The target is the putative ABC transporter ATP-binding protein YhcG, from Bacillales.

Target sequence: MIELEHIVKKYGSKRALQDVTLSIPRGKVIGLVGENGSGKSTLLKMMAGLLTPNSGAATFDGEPITRRIAAQIAYMSDTDDFYTYFTVQQLIDFYASQFDDFDVIKAKEIVQFLNVALGARIKSLSKGNRGRVKIAVTLAREADVYLLDEPFSGLDPMVRDDIAKGLIRFTDTERQTVIMSTHEIREVEPLLDDIIVMRGGVVIAHEAVDEIRDFYGMDATSWMVSLFKNQQVERELGK

Starting binder: MSPEEQIIDALVEELVAGNQGAMDPLFEAVKDSEDLRSGFTSIIVQNLMSSDEFEVNQKLLDTYDEITDRVAKHLQ

Structure prediction before any mutation:
Amino acid sequence: MIELEHIVKKYGSKRALQDVTLSIPRGKVIGLVGENGSGKSTLLKMMAGLLTPNSGAATFDGEPITRRIAAQIAYMSDTDDFYTYFTVQQLIDFYASQFDDFDVIKAKEIVQFLNVALGARIKSLSKGNRGRVKIAVTLAREADVYLLDEPFSGLDPMVRDDIAKGLIRFTDTERQTVIMSTHEIREVEPLLDDIIVMRGGVVIAHEAVDEIRDFYGMDATSWMVSLFKNQQVERELGK
Amino acid sequence: MSPEEQIIDALVEELVAGNQGAMDPLFEAVKDSEDLRSGFTSIIVQNLMSSDEFEVNQKLLDTYDEITDRVAKHLQ
Repeated sequence: MIELEHIVKKYGSKRALQDVTLSIPRGKVIGLVGENGSGKSTLLKMMAGLLTPNSGAATFDGEPITRRIAAQIAYMSDTDDFYTYFTVQQLIDFYASQFDDFDVIKAKEIVQFLNVALGARIKSLSKGNRGRVKIAVTLAREADVYLLDEPFSGLDPMVRDDIAKGLIRFTDTERQTVIMSTHEIREVEPLLDDIIVMRGGVVIAHEAVDEIRDFYGMDATSWMVSLFKNQQVERELGK
Repeated sequence: MSPEEQIIDALVEELVAGNQGAMDPLFEAVKDSEDLRSGFTSIIVQNLMSSDEFEVNQKLLDTYDEITDRVAKHLQ
């Protein structure tokens, strides 16, 4: 579905992505785990067609990813500059005008499920309620892939739980793929089929959660410690 | 981060700085709570992900191993 082949992305002297090769199948909920500055946002923007690689190839169903991929992929950024002068209803109307696959009925249903008033001005909403609105207009698109940049960050546990319930309720995870970035694995682990770990612009692991549990006998967080243990042994041995 | 996890985070930072006196309080903080042990493991992972320094990472892993060993003996 999404294929990345030897992707390099540079900003001046910094390599934000340093030879990324990755395959993303349909029908998976994927955690893209790493600290801020590890390349997570750059990778999501690359998949969303918002950035062009310096080298390598990015494809969706065998075709080069371009800015036109926005017709098939829904991207939710981590920024707070979010149409603050609109009401929620006006934001829904705006998304409906911009995306042919936007479902206004679904958008209102998600907003109601998340308990946000359609008449509320976005600038008057708490950070938690702005997060609920962002997820609602994102999921109201009938996209093949949802790319969610830090969808839980800075939110209290009740808001995170509501957003998680919305993701489960309003996506078809047998057909649609969800990729969410996070720097805190514990908050997304119950939702995930796969974990991709990024560090320093490199993908250092890609594993299925079921395989971690069934064959390694550990949860994902403990497995990440063992991943870093192996790296320290290799560094000591000069590999 | 909960107040308990903030304490755990501070104790991990002291151990990385070389203050071995933080090991016993760290063990006491996590020994009887699976939730706090999970929080401790997550704190270790977060520090490992944010540091590229070999010596810092070795201290983090040594701390993890020591706490894990003490907890296993405690729960026998």

Every structure and binding outcome here is predicted rather than measured.

## Mutant 1: positions 42, 51 and 52

We begin with p.Ser42Glu + p.Ser51Glu + p.Asp52Trp. The binder's Ser42, on helix 3, hydrogen-bonds to target Glu184 and Arg186. In the following loop, the Ser51 backbone bonds to target Arg199, while Asp52 salt-bridges that arginine and bonds through its backbone to target Arg235.

Per the model, binding moves sharply downward, and the starting design remains the incumbent. No reliable pose emerges. Losing the salt bridge or crowding a glutamate against target Glu184 could each be responsible.

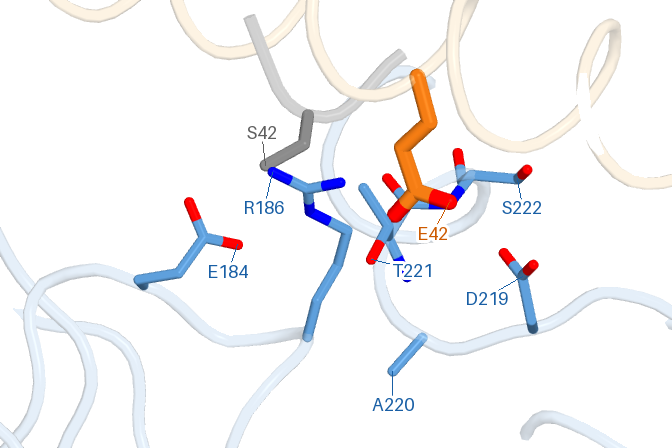
p.Ser42Glu overlaid on the starting pose near target Glu184, Arg186 and Thr221, with the old side chain gray, the new one orange and target residues blue. Dashes in these pictures mark polar contacts in a single prediction; the description keeps to bonds found in a majority of the models.

## Mutant 2: position 53

p.Glu53Asp shortens a binder loop residue that only grazes target Arg235.

In a word, the prediction is better, and this becomes the incumbent. Asp53 is just as peripheral, but binder Gln46 gains a hydrogen bond to the backbone of target His183. The loop may settle differently; the local contacts don't explain the gain.

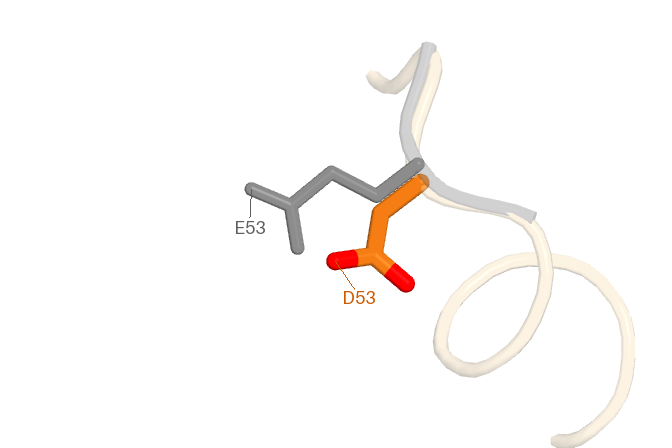
p.Glu53Asp, with no target residue near enough to draw.

## Mutant 3: positions 48, 61 and 64

Next is p.Leu48Trp + p.Leu61Tyr + p.Tyr64Leu. Binder Leu48 rests against target Phe228, its backbone bonded to Arg199. On helix 4, Leu61 lies against target Lys229 and Gln232, and Tyr64 against target Val225.

Predicted affinity shows a steep decline from the incumbent. The model cannot place this binder with confidence. I suspect the larger rings overfill a snug interface, though no single mutation can be blamed.

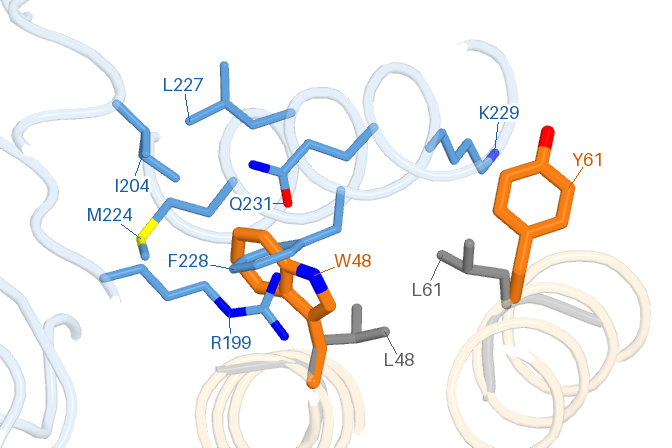
p.Leu48Trp + p.Leu61Tyr overlaid on the incumbent's pose, near target Arg199, Met224, Phe228 and Lys229.

## Mutant 4: position 46

p.Gln46Ile replaces the helix 3 glutamine that bonds to the backbone of target His183.

Modelled binding drops, so Gln46 stays. Isoleucine merely brushes target His183 and Glu184. Its side chain cannot hydrogen-bond and probably suits this polar patch poorly.

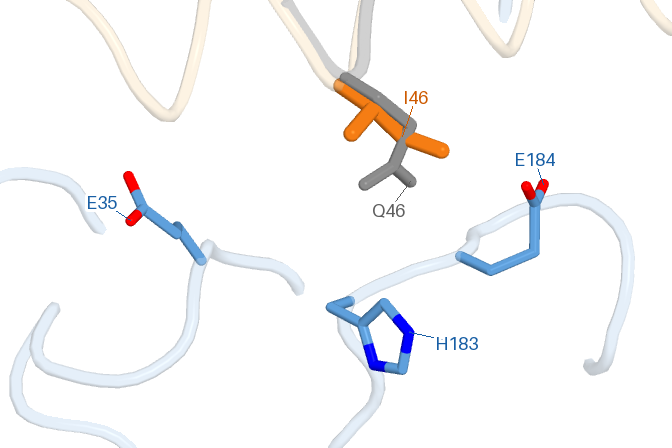
p.Gln46Ile beside target Glu35, His183 and Glu184.

## Mutant 5: positions 52, 58 and 61

In p.Asp52Glu + p.Gln58Arg + p.Leu61Phe, the outgoing aspartate holds target Arg199 and Arg235, the glutamine bonds to target Gln232, and the leucine touches target Lys229 and Gln232.

Relative to the incumbent, computed binding moves downward. Arg58 gains a salt bridge to target Glu236 and Phe61 also reaches target Phe228, but Glu52 keeps only a glancing contact with target Arg199. Plausibly, the extra methylene spoils the loop's fit, costing more than the new contacts repay.

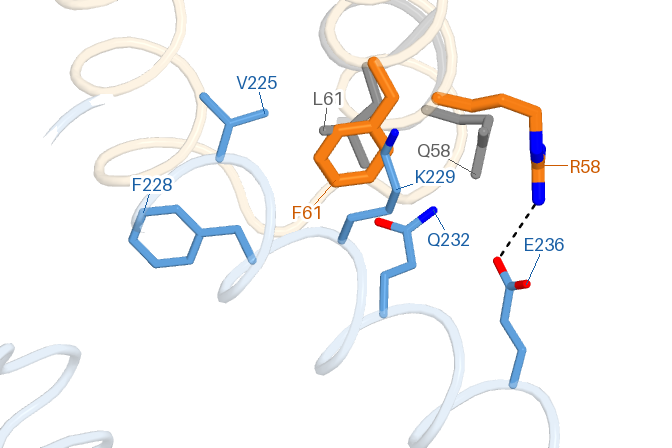
p.Gln58Arg + p.Leu61Phe with target Phe228, Lys229, Gln232 and Glu236.

## Mutant 6: position 49

p.Met49His changes the helix 3 residue nestled among target Gly34, Met224 and Phe228.

I'd sum up this prediction as far worse. There is no trustworthy pose to inspect, but a rigid, polar imidazole seems a poor substitute for flexible methionine in a greasy pocket.

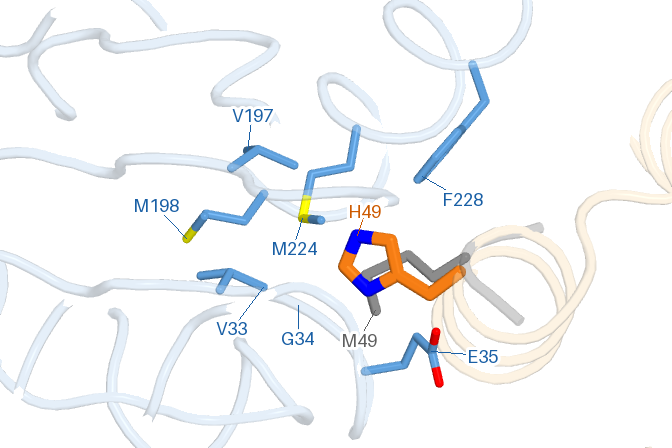
p.Met49His among target Val33, Gly34, Val197, Met224 and Phe228.

## Mutant 7: position 54

p.Phe54Ala removes a helix 4 ring lying across target Gln232, Arg235 and Glu236.

Expected affinity declines from the incumbent. Ala54 keeps its backbone bond to target Gln232 but loses the packing, and binder Gln46 and Asn57 lose contacts too. The ring probably helps by covering the aliphatic stems of those polar target residues.

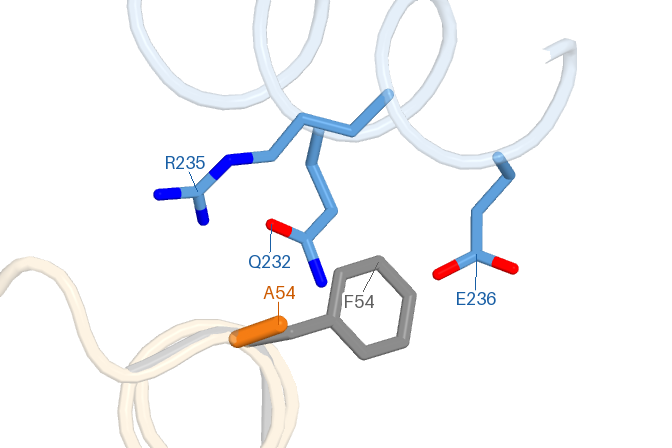
p.Phe54Ala opposite target Gln232, Arg235 and Glu236.

## Mutant 8: positions 7, 46 and 50

Now take p.Ile7Glu + p.Gln46Lys + p.Ser50Lys. Binder Ile7, on helix 1, has no persistent target contact; Gln46 bonds to target His183, and Ser50 skims target Glu35.

Predicted binding rises, and all three mutations join Asp53 in the incumbent. Lys50 now lies against target Glu35, while Lys46 gives up the hydrogen bond and grazes that same glutamate. Glu7 stays unengaged, and Met49 adds contact with target Val197. Positive charge near an acidic patch is a reasonable explanation, although neither lysine forms a salt bridge and no mutation is tested alone.

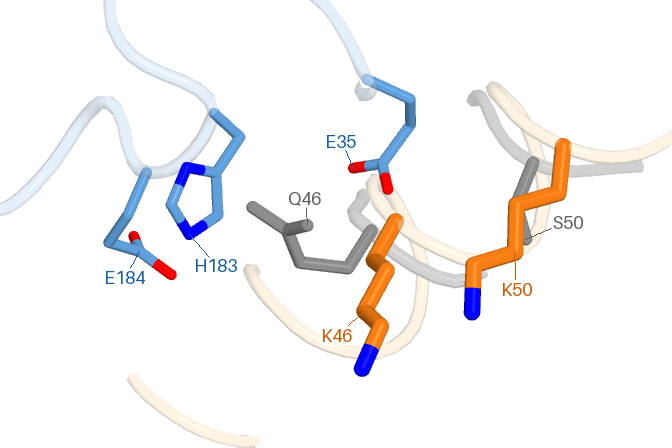
p.Gln46Lys + p.Ser50Lys near target Glu35, His183 and Glu184.

## Mutant 9: position 57

p.Asn57Tyr enlarges a helix 4 residue that leans on target Gln232.

Per the model, binding moves far below the incumbent's. Tyr57 itself looks comfortable, touching target Phe228 and Gln232 and bonding to the Phe228 backbone. Yet binder Leu48 and Phe54 lose their backbone bonds to the target, and Met49 leaves target Val197. The ring may wedge the surrounding interface out of register.

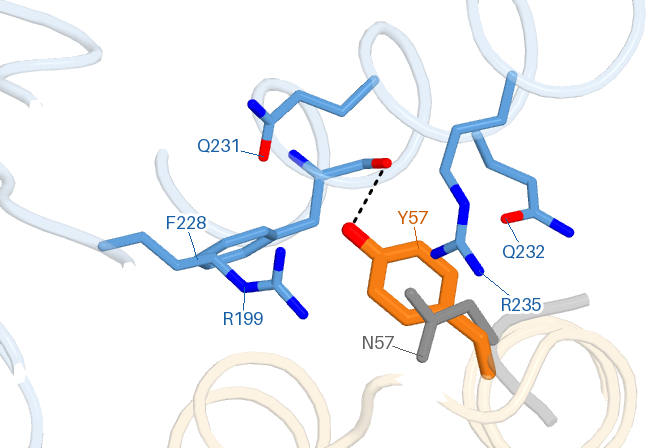
p.Asn57Tyr with target Arg199, Phe228 and Gln232.

## Mutant 10: positions 12, 49 and 54

With p.Val12Ile + p.Met49Phe + p.Phe54Leu, the outgoing valine has no lasting target contact, the methionine fills the target's Gly34, Val197, Met224 and Phe228 pocket, and the phenylalanine covers target Gln232 and Arg235.

The computed verdict, in a word, is worse. Ile12 remains uninvolved. Phe49 reaches target Glu35 but loses Met224 and the backbone bond to Arg199, while Leu54 no longer packs against target Gln232. Either interface mutation could degrade the fit.

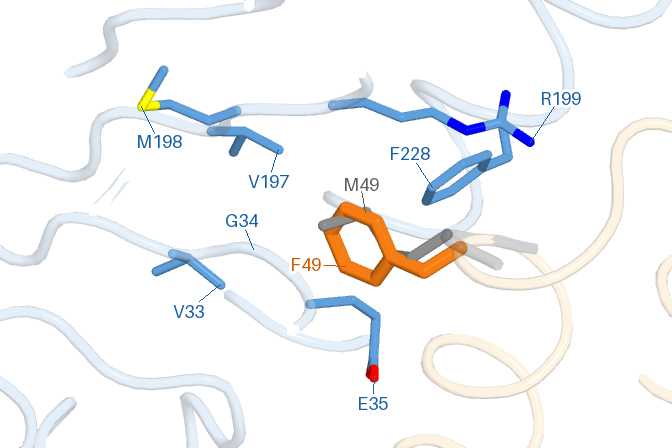
p.Met49Phe among target Gly34, Glu35, Val197, Arg199 and Phe228.

## Mutant 11: positions 52, 57 and 64

Consider p.Asp52Asn + p.Asn57Arg + p.Tyr64Phe. In the incumbent, Asp52 salt-bridges target Arg199 and Arg235, Asn57 touches target Gln232, and Tyr64 spans target Val225 and Lys229.

Predicted affinity falls short of the incumbent's. Asn52 manages only a hydrogen bond to target Arg199, and Phe64 retains only target Val225. Arg57 bonds to target Gln232 and touches Phe228, but brings positive charge near Arg199. Removing an acid while adding a base probably suits this arginine-rich surface badly.

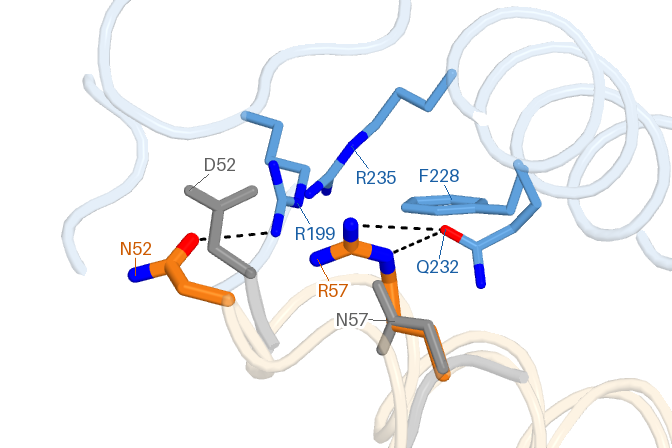
p.Asp52Asn + p.Asn57Arg with target Arg199, Phe228, Gln232 and Arg235.

## Mutant 12: methionine at position 5

p.Glu5Met replaces the helix 1 glutamate that salt-bridges target Arg186.

Modelled binding drops. Met5 scarcely reaches the arginine, and binder Leu48 loses its backbone bond to target Arg199. The missing charge pair is the simplest explanation.

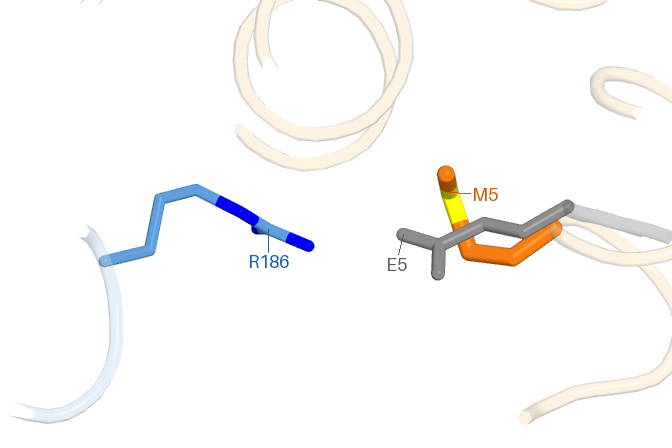
p.Glu5Met beside target Arg186.

## Mutant 13: positions 5, 54 and 64

p.Glu5Asp + p.Phe54Leu + p.Tyr64Arg alters the partner of target Arg186, the ring over target Gln232 and Arg235, and the ring over target Val225 and Lys229.

Computed binding moves steeply downward. Asp5 keeps its charge but loses steady contact, apparently being too short. Leu54 again loses packing against target Gln232, and Arg64 trades its packing for a hydrogen bond to target Ser222. These losses probably accumulate.

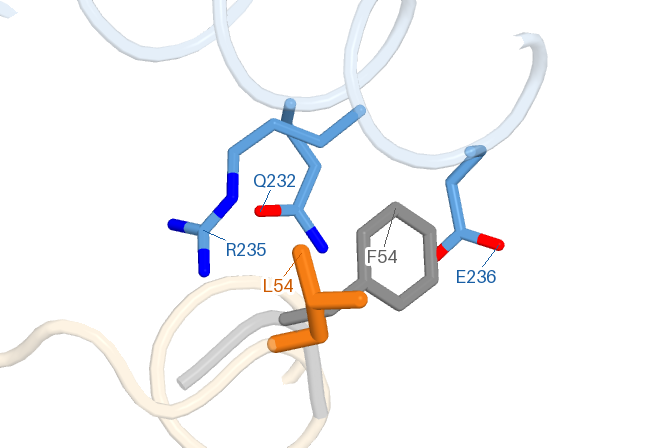
p.Phe54Leu opposite target Gln232, Arg235 and Glu236.

## Mutant 14: proline at position 5

p.Glu5Pro again changes the glutamate paired with target Arg186.

My word for this prediction is worse. Pro5 makes no stable target contact. Binder Ser42 picks up a hydrogen bond to the arginine, which seemingly cannot replace the salt bridge.

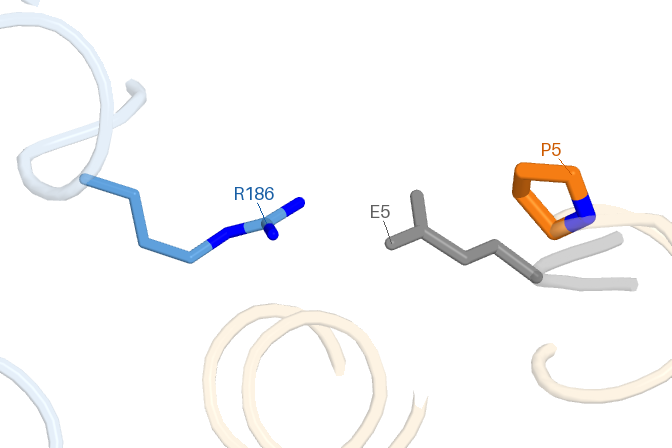
p.Glu5Pro near target Arg186.

## Mutant 15: lysine at position 5

p.Glu5Lys reverses the binder's charge in that same salt bridge to target Arg186.

Expected affinity declines, and the incumbent keeps Glu5. Lys5 sits near the arginine, presumably repelling it; binder Ser38 gains a hydrogen bond to it while Ser42 stops packing against it. As with methionine and proline, the lost salt bridge is the likely cost.

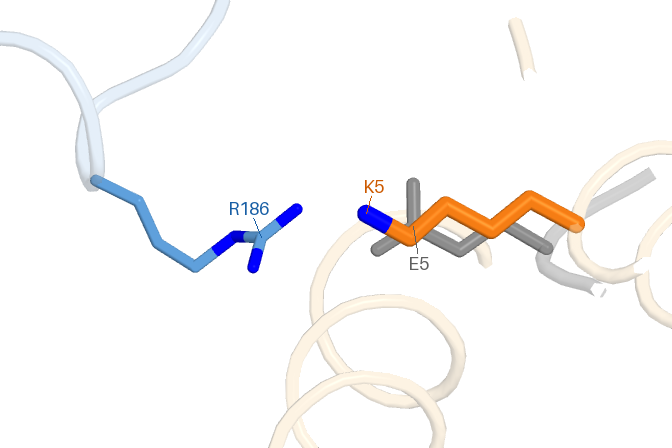
p.Glu5Lys next to target Arg186.

## The resulting design

The best design is mutant 8, carrying p.Ile7Glu + p.Gln46Lys + p.Ser50Lys + p.Glu53Asp. It is predicted to bind far better than the start, with a confidently modelled interface.

Final binder: MSPEEQEIDALVEELVAGNQGAMDPLFEAVKDSEDLRSGFTSIIVKNLMKSDDFEVNQKLLDTYDEITDRVAKHLQ

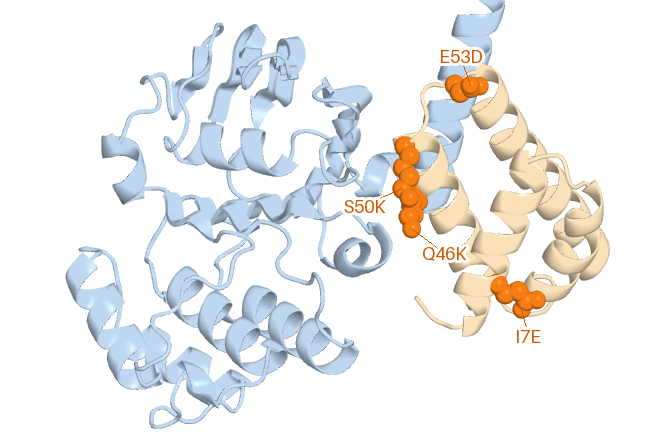
The final complex, with the target pale blue, the binder pale orange and side chains that differ from the start as orange spheres.

## What YhcG wants

The predictions favor a hydrophobic core of binder Val45, Leu48 and a flexible Met49 against the target surface around Met224 and Phe228. Along helix 4, they favor aromatic Phe54, compact Asn57, and Leu61 and Tyr64, although the last two are only ever changed alongside other mutations.

Around that core, they favor complementary charges of suitable reach: glutamate at binder position 5 for target Arg186, aspartate at 52 for target Arg199 and Arg235, and probably lysines at 46 and 50 near target Glu35. Binder Asp65 pairs with target Lys229 but is never varied, and binder Asp53 helps for unclear reasons.

They disfavor histidine at binder position 49, isoleucine at 46, loss or resizing of the acids at 5 and 52, a smaller side chain at 54, and bulk at 57, where new contacts appear to come at the expense of their neighbors.